Scientist: The target is acylphosphatase, with this sequence: MSFSGCSHLEARLSAKVFGEVQGVFFRAATVEEAVKLGVSGRVANADDGTVEVEAEGERDALESLLAWLHVGPPAARVEKVEFSWGACAGDFRGFHAEKTFGGRGPSP

The starting minibinder has this sequence: SKEERRRTESLVVNNPKGALAWLKEQRRKAKDPEERSYLFIAIRIIQKGLKLGTPEEKRAFLERHKRIIYQLIKAYMERKAALEAQ

Predicted complex (target, then binder):
């Protein structure tokens, strides 16, 4: 089984979402949007009040996710998104919500 | 500026199709990847609003998001100015 499933057309998006973005179902909504777009990755709340997203997939799909992150779910008020592009490394299977980056989230 | 923000936000809310047309033309001409990204994101947000079912829903969405659309346009303009100064 290969865990490096990236094609040359795939990229990596790193994004940090600022605003009233925690406690508003942002993570769940991001998972839903990412699944619709066919990208893999993870989303987590950060201790500084932001939402952090790492995603891999086709560039066009990732651009669509990035645009969606500027909107977020209805209860959110997104003020800014900082983002950067990188090479796809094949780090993810599926798209999942986590409690935090930097540590393993607890199992349900 | 505060005046520029109000004008841009008003354009987005009151003439979103005009704003969209302007953004698309800017993106067609832009060669810089950052400029293109800011324009693309603004375009997609406005398009999401225009796809909603009723005029009331379209207006409410654009009113809610006018500030972040303005910030994307401002980022584009600042990047463009920085490139022209090089």

Colleague: All the structures and binding effects we discuss are computed predictions, not measurements.

Scientist: Hypothetically, would R44L, in the binder's third helix, make it worse at binding the target or better?

Colleague: Worse, by prediction. Binder R44 hydrogen-bonds to target S64 and rests against target A67. Leucine keeps the A67 contact, but its side chain cannot form a hydrogen bond, which probably explains the loss. The starting sequence remains our working design.

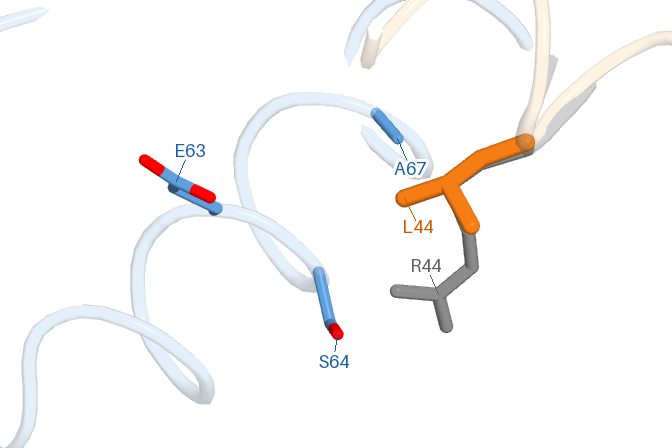
R44L is shown near target E63, S64 and A67, with the old side chain in gray, the new one in orange and target residues in blue. Only one of the repeated predictions is pictured each time, with dashes for its possible hydrogen bonds; the discussion ignores those that don't recur across predictions.

Scientist: If the binder carried R64P, in its fourth helix, would its binding get stronger?

Colleague: No, it is predicted to weaken instead. Binder R64 hydrogen-bonds to the backbone of P74 and A76 in a target loop, whereas proline makes no lasting contact. Removing a positive charge near target R77 apparently does not make up for those bonds, and proline may also distort the helix.

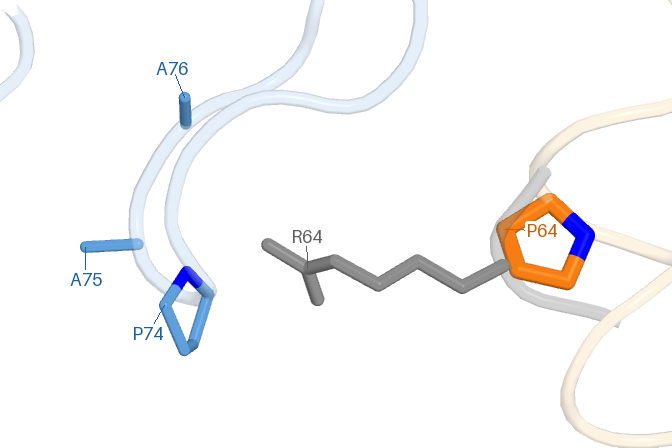
R64P is shown beside target P74, A75 and A76.

Scientist: What consequence does L72F, farther along the fourth helix, have for binding?

Colleague: Predicted binding becomes much weaker. Binder L72 lies against target H70, and with phenylalanine there the binder cannot be placed on the target with confidence. The larger, rigid ring may not fit where leucine does, though there are no reliable new contacts to confirm that.

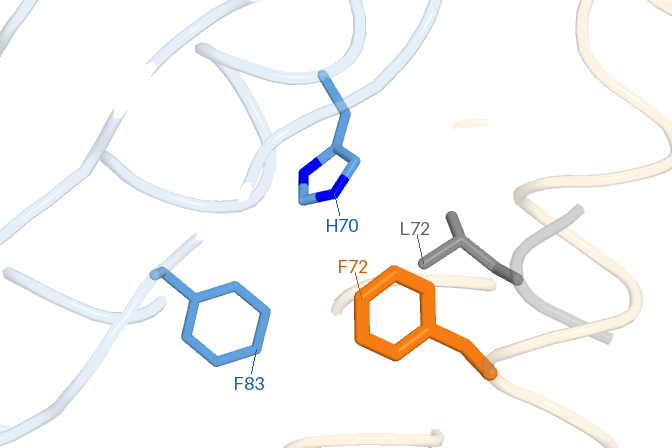
L72F is shown with target H70 and F83.

Scientist: Does L72Y reduce binding to the target?

Colleague: Yes, it greatly reduces predicted binding. Replacing the leucine that meets target H70 again leaves the bound arrangement uncertain. Tyrosine and phenylalanine both fare badly, which suggests that the trouble lies in their shared aromatic bulk more than in tyrosine's hydroxyl.

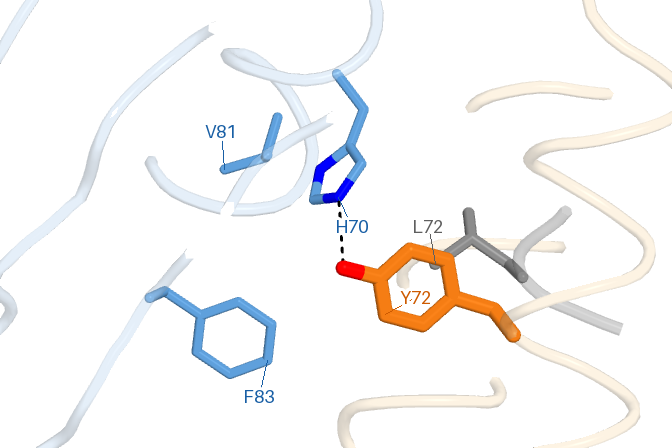
L72Y is shown with target H70, V81 and F83.

Scientist: Is the I45S variant, altered in the third helix, predicted to strengthen or weaken binding?

Colleague: It is predicted to weaken it sharply. Binder I45 covers H70 and V71 on a target helix, and the serine variant yields no trustworthy model of the complex. Serine is small and polar, so it probably cannot supply the nonpolar surface that isoleucine buries there.

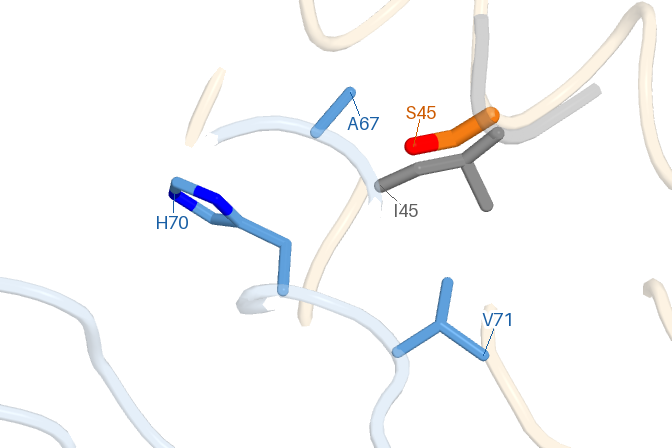
I45S is shown near target A67, H70 and V71.

Scientist: Would F61V, in the fourth helix, make this binder worse or better at binding?

Colleague: Worse, according to the prediction. The ring of binder F61 touches target V71, while valine has no consistent contact with the target. Valine is still hydrophobic, but it seems too short to span the gap.

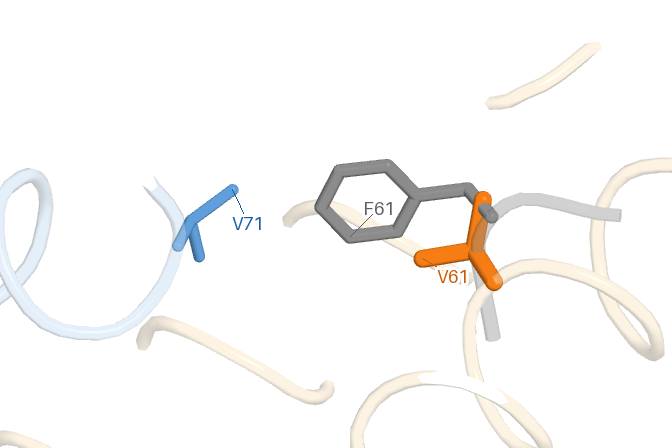
F61V is shown with target V71.

Scientist: If the binder carried I68T, also in the fourth helix, would binding get stronger?

Colleague: No, it would be expected to weaken. Binder I68 fits against target H70 and V78, and threonine retains only H70. Elsewhere, a salt bridge appears between binder R27 and target E63, but it apparently cannot offset the nonpolar packing lost with the smaller, more polar side chain.

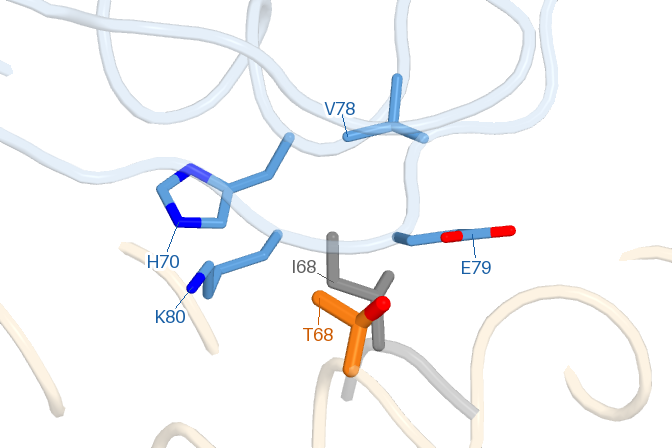
I68T is shown among target H70, V78, E79 and K80.

Scientist: What does F61L do to binding?

Colleague: Binding becomes weaker in the prediction. Leucine is longer than valine, yet it too loses the contact that binder F61 makes with target V71. Hydrophobicity alone seems insufficient here, and the reach or flat shape of the ring may be what matters.

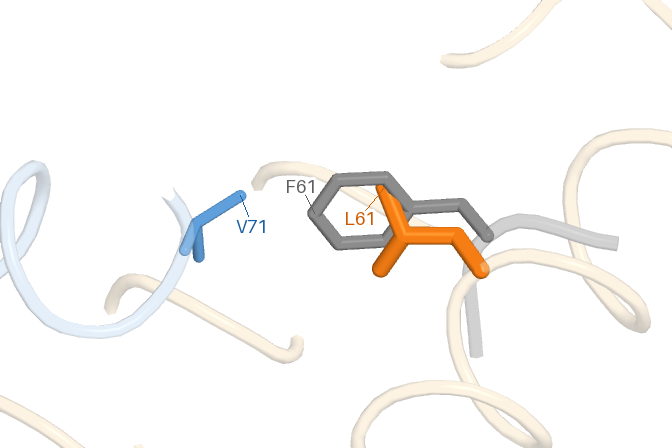
F61L is shown beside target V71.

Scientist: Does F61E, at that same position, reduce binding?

Colleague: Yes, computed binding falls steeply. Glutamate also fails to maintain contact with target V71. It fares worse than valine or leucine, plausibly because it both removes the ring and puts a charge, which prefers water, into nonpolar surroundings.

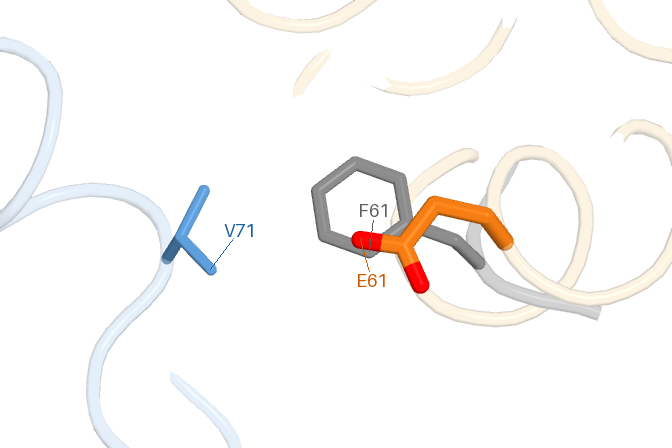
F61E is shown near target V71.

Scientist: Is the I68Q variant predicted to strengthen or weaken binding?

Colleague: It is predicted to weaken it. Glutamine trades isoleucine's packing against target H70 and V78 for a hydrogen bond to the H70 backbone and a contact with target E79. Meanwhile, binder I45 loses target V71, and binder R64 loses its bonds to the backbone of target P74 and A76. The new hydrogen bond seems to come at the expense of the surrounding fit.

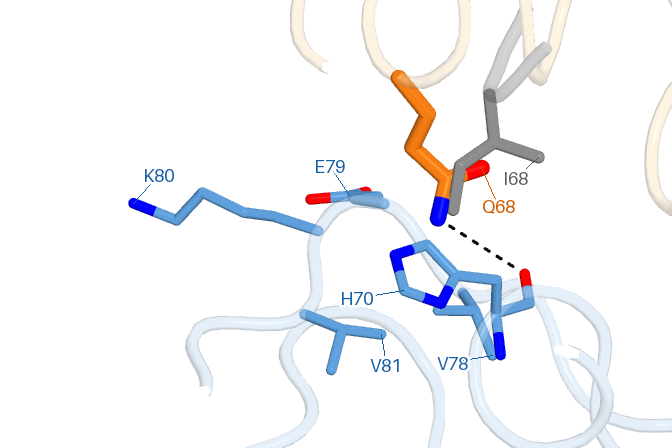
I68Q is shown with target H70, V78, E79, K80 and V81.

Scientist: Hypothetically, would I68Y make binding worse or better?

Colleague: Far worse, as modelled. No dependable bound arrangement emerges, so I cannot say what tyrosine touches. Its ring may be too bulky for the space that isoleucine occupies beside target H70 and V78. The working design is still the starting sequence.

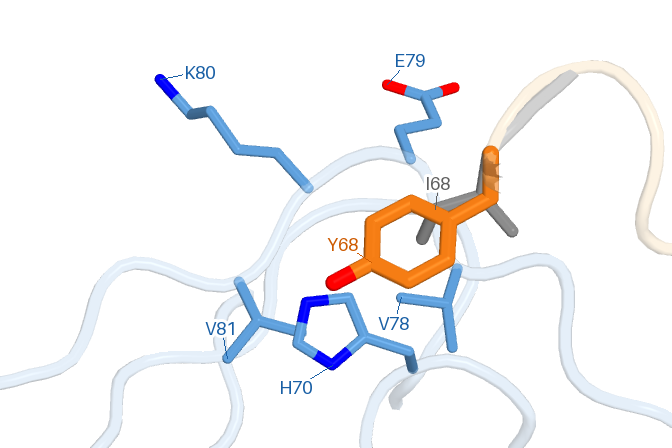
The I68Y variant is laid onto the earlier design's pose, with target H70, V78, E79, K80 and V81.

Scientist: If the binder carried K48M, in the third helix, would its binding get stronger?

Colleague: Yes, it is predicted to get stronger. Binder K48 has no persistent contact with the target, but methionine settles against target V71. Its flexible, uncharged side chain likely extends the packing that binder I45, F61 and H65 already provide around that valine. K48M becomes part of the working design.

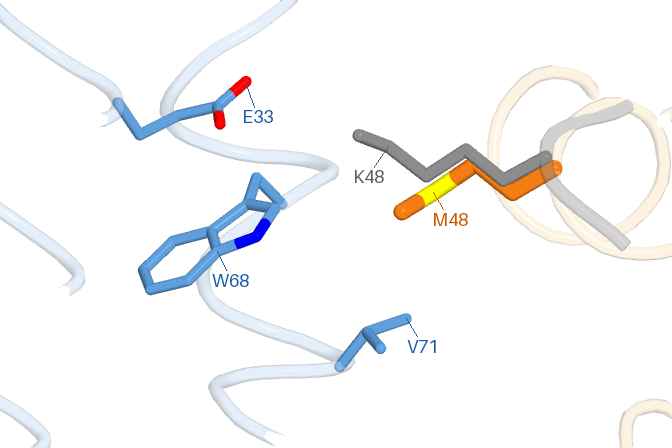
K48M is shown with target E33, W68 and V71.

Scientist: What consequence does R44P have for the binding of this working design?

Colleague: Predicted binding becomes weaker. Like leucine at this position, proline keeps the contact with target A67 and gives up arginine's hydrogen bond to target S64. That shared loss points to the bond as useful, although proline could also strain the binder's third helix. We keep R44.

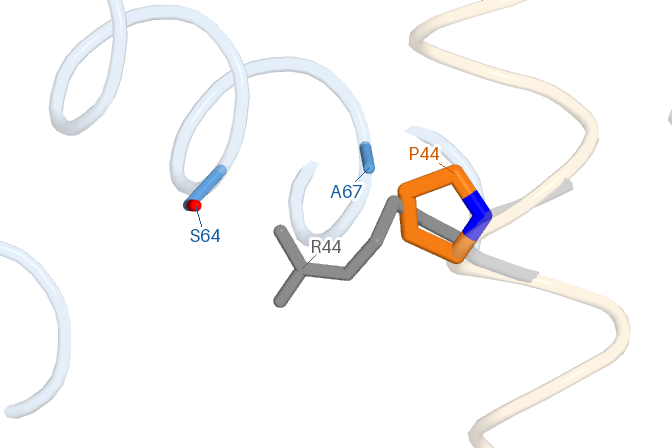
R44P is shown beside target S64 and A67.

Scientist: Does the F61I mutation reduce binding?

Colleague: Yes, by a large margin in the prediction. Isoleucine does not preserve phenylalanine's contact with target V71, again suggesting that a shorter, branched side chain cannot stand in for the ring. The contacts do not explain why the drop is larger than with valine or leucine, and this comparison is against a design that now carries M48.

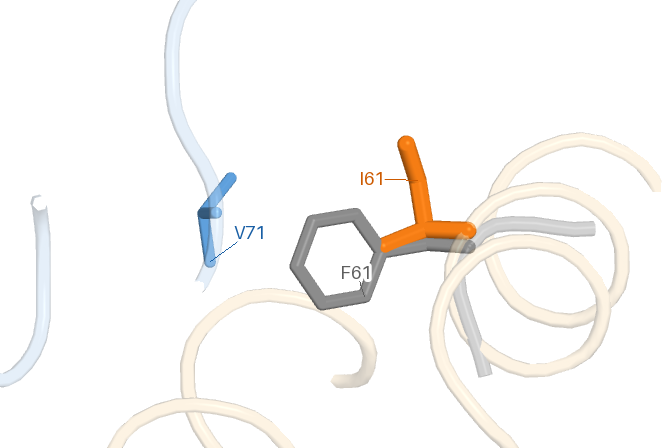
F61I is shown with target V71.

Scientist: Is the Y38R variant, changed in the third helix, predicted to strengthen or weaken binding?

Colleague: Neither; predicted binding stays about the same. Binder Y38 leans on target F83, while arginine finds no stable partner on the target. That tyrosine contact seems to contribute little, so touching the target need not make a residue essential. With no clear gain, the working design keeps Y38.

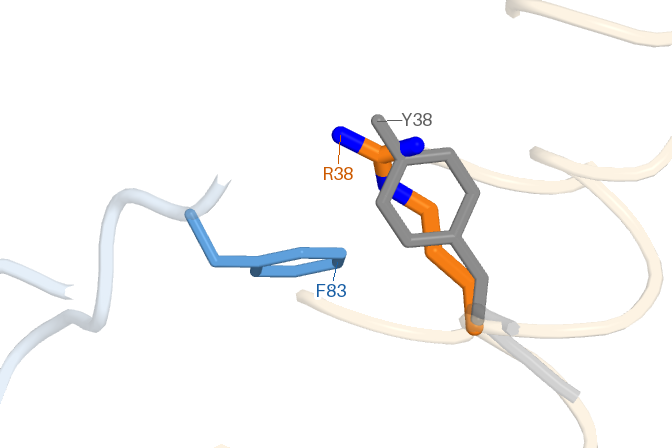
Y38R is shown near target F83.

Scientist: Would S37T, at the neighboring position, make the binder worse or better at binding?

Colleague: Better, by prediction. In the working design, binder S37 touches target F83, and threonine does the same, so the contacts alone do not explain the gain. Its extra methyl group may fill the space more snugly. S37T joins K48M in the working design.

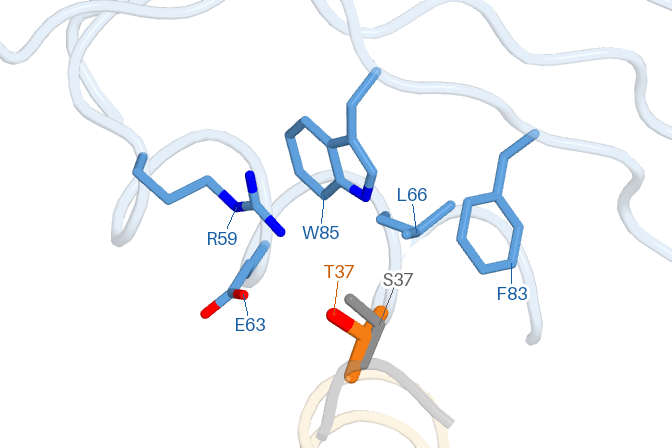
S37T is shown among target R59, E63, L66, F83 and W85.

Scientist: If that design carried T37L, would its binding get stronger?

Colleague: Yes, it would be expected to get stronger. Threonine meets only target F83, whereas leucine also reaches target E63, L66 and W85. The larger nonpolar side chain appears to fill a mostly hydrophobic patch between the target's helix and strand. Binder I41 loses its contact with F83, but the exchange seems favorable, and L37 is carried forward.

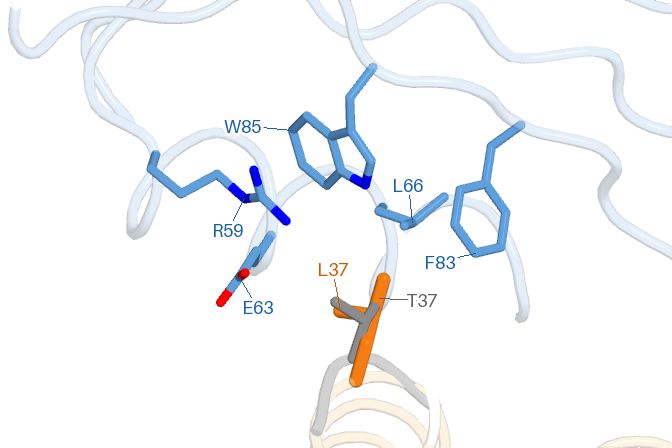
T37L is shown among target R59, E63, L66, F83 and W85.

Scientist: Which design comes out best overall?

Colleague: The one carrying K48M and S37L, the latter by way of threonine. It is predicted to bind far better than the starting design, and its interface is modelled with confidence.

Its sequence is: SKEERRRTESLVVNNPKGALAWLKEQRRKAKDPEERLYLFIAIRIIQMGLKLGTPEEKRAFLERHKRIIYQLIKAYMERKAALEAQ

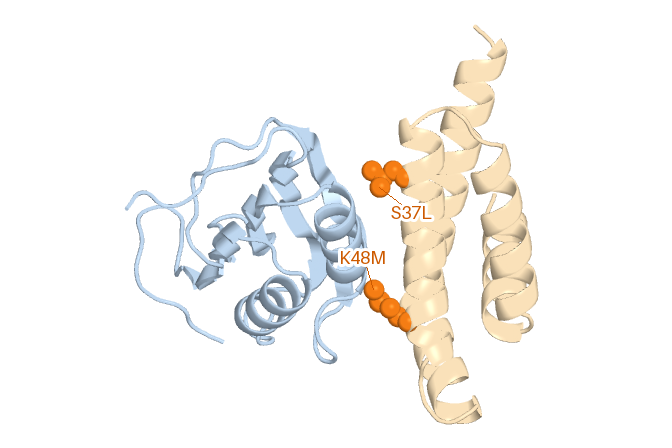
The whole final complex is shown with the target in pale blue, the binder in pale orange and the changed side chains, L37 and M48, as orange spheres.

Scientist: So what does this target want from a binder?

Colleague: The predictions favor a largely nonpolar face on the binder's third and fourth helices, fitted around target H70 and V71. Binder I45 touches both, I68 spans target H70 and V78, and L72 rests on H70. At target V71, they favor phenylalanine at binder position 61 and methionine over lysine at 48. Toward target L66, F83 and W85, they favor leucine at binder position 37 over threonine, and threonine over serine.

They also favor keeping arginine at binder positions 44 and 64, where it can hydrogen-bond to target S64 and to the backbone of target P74 and A76, respectively. Binder F40, I41 and H65 contact the target too, but no variant tests what those positions need. Position 38 tolerates arginine in place of tyrosine.

Scientist: And what should a design avoid?

Colleague: In the binder, the predictions argue against serine at 45, aromatic rings at 68 or 72, and polar threonine or glutamine at 68. They also disfavor smaller aliphatic side chains or glutamate at 61, leucine at 44, and proline at either 44 or 64. Added bulk or an extra polar contact is not enough by itself. Predicted binding is best when nonpolar side chains match the space available and the arginine hydrogen bonds stay in place.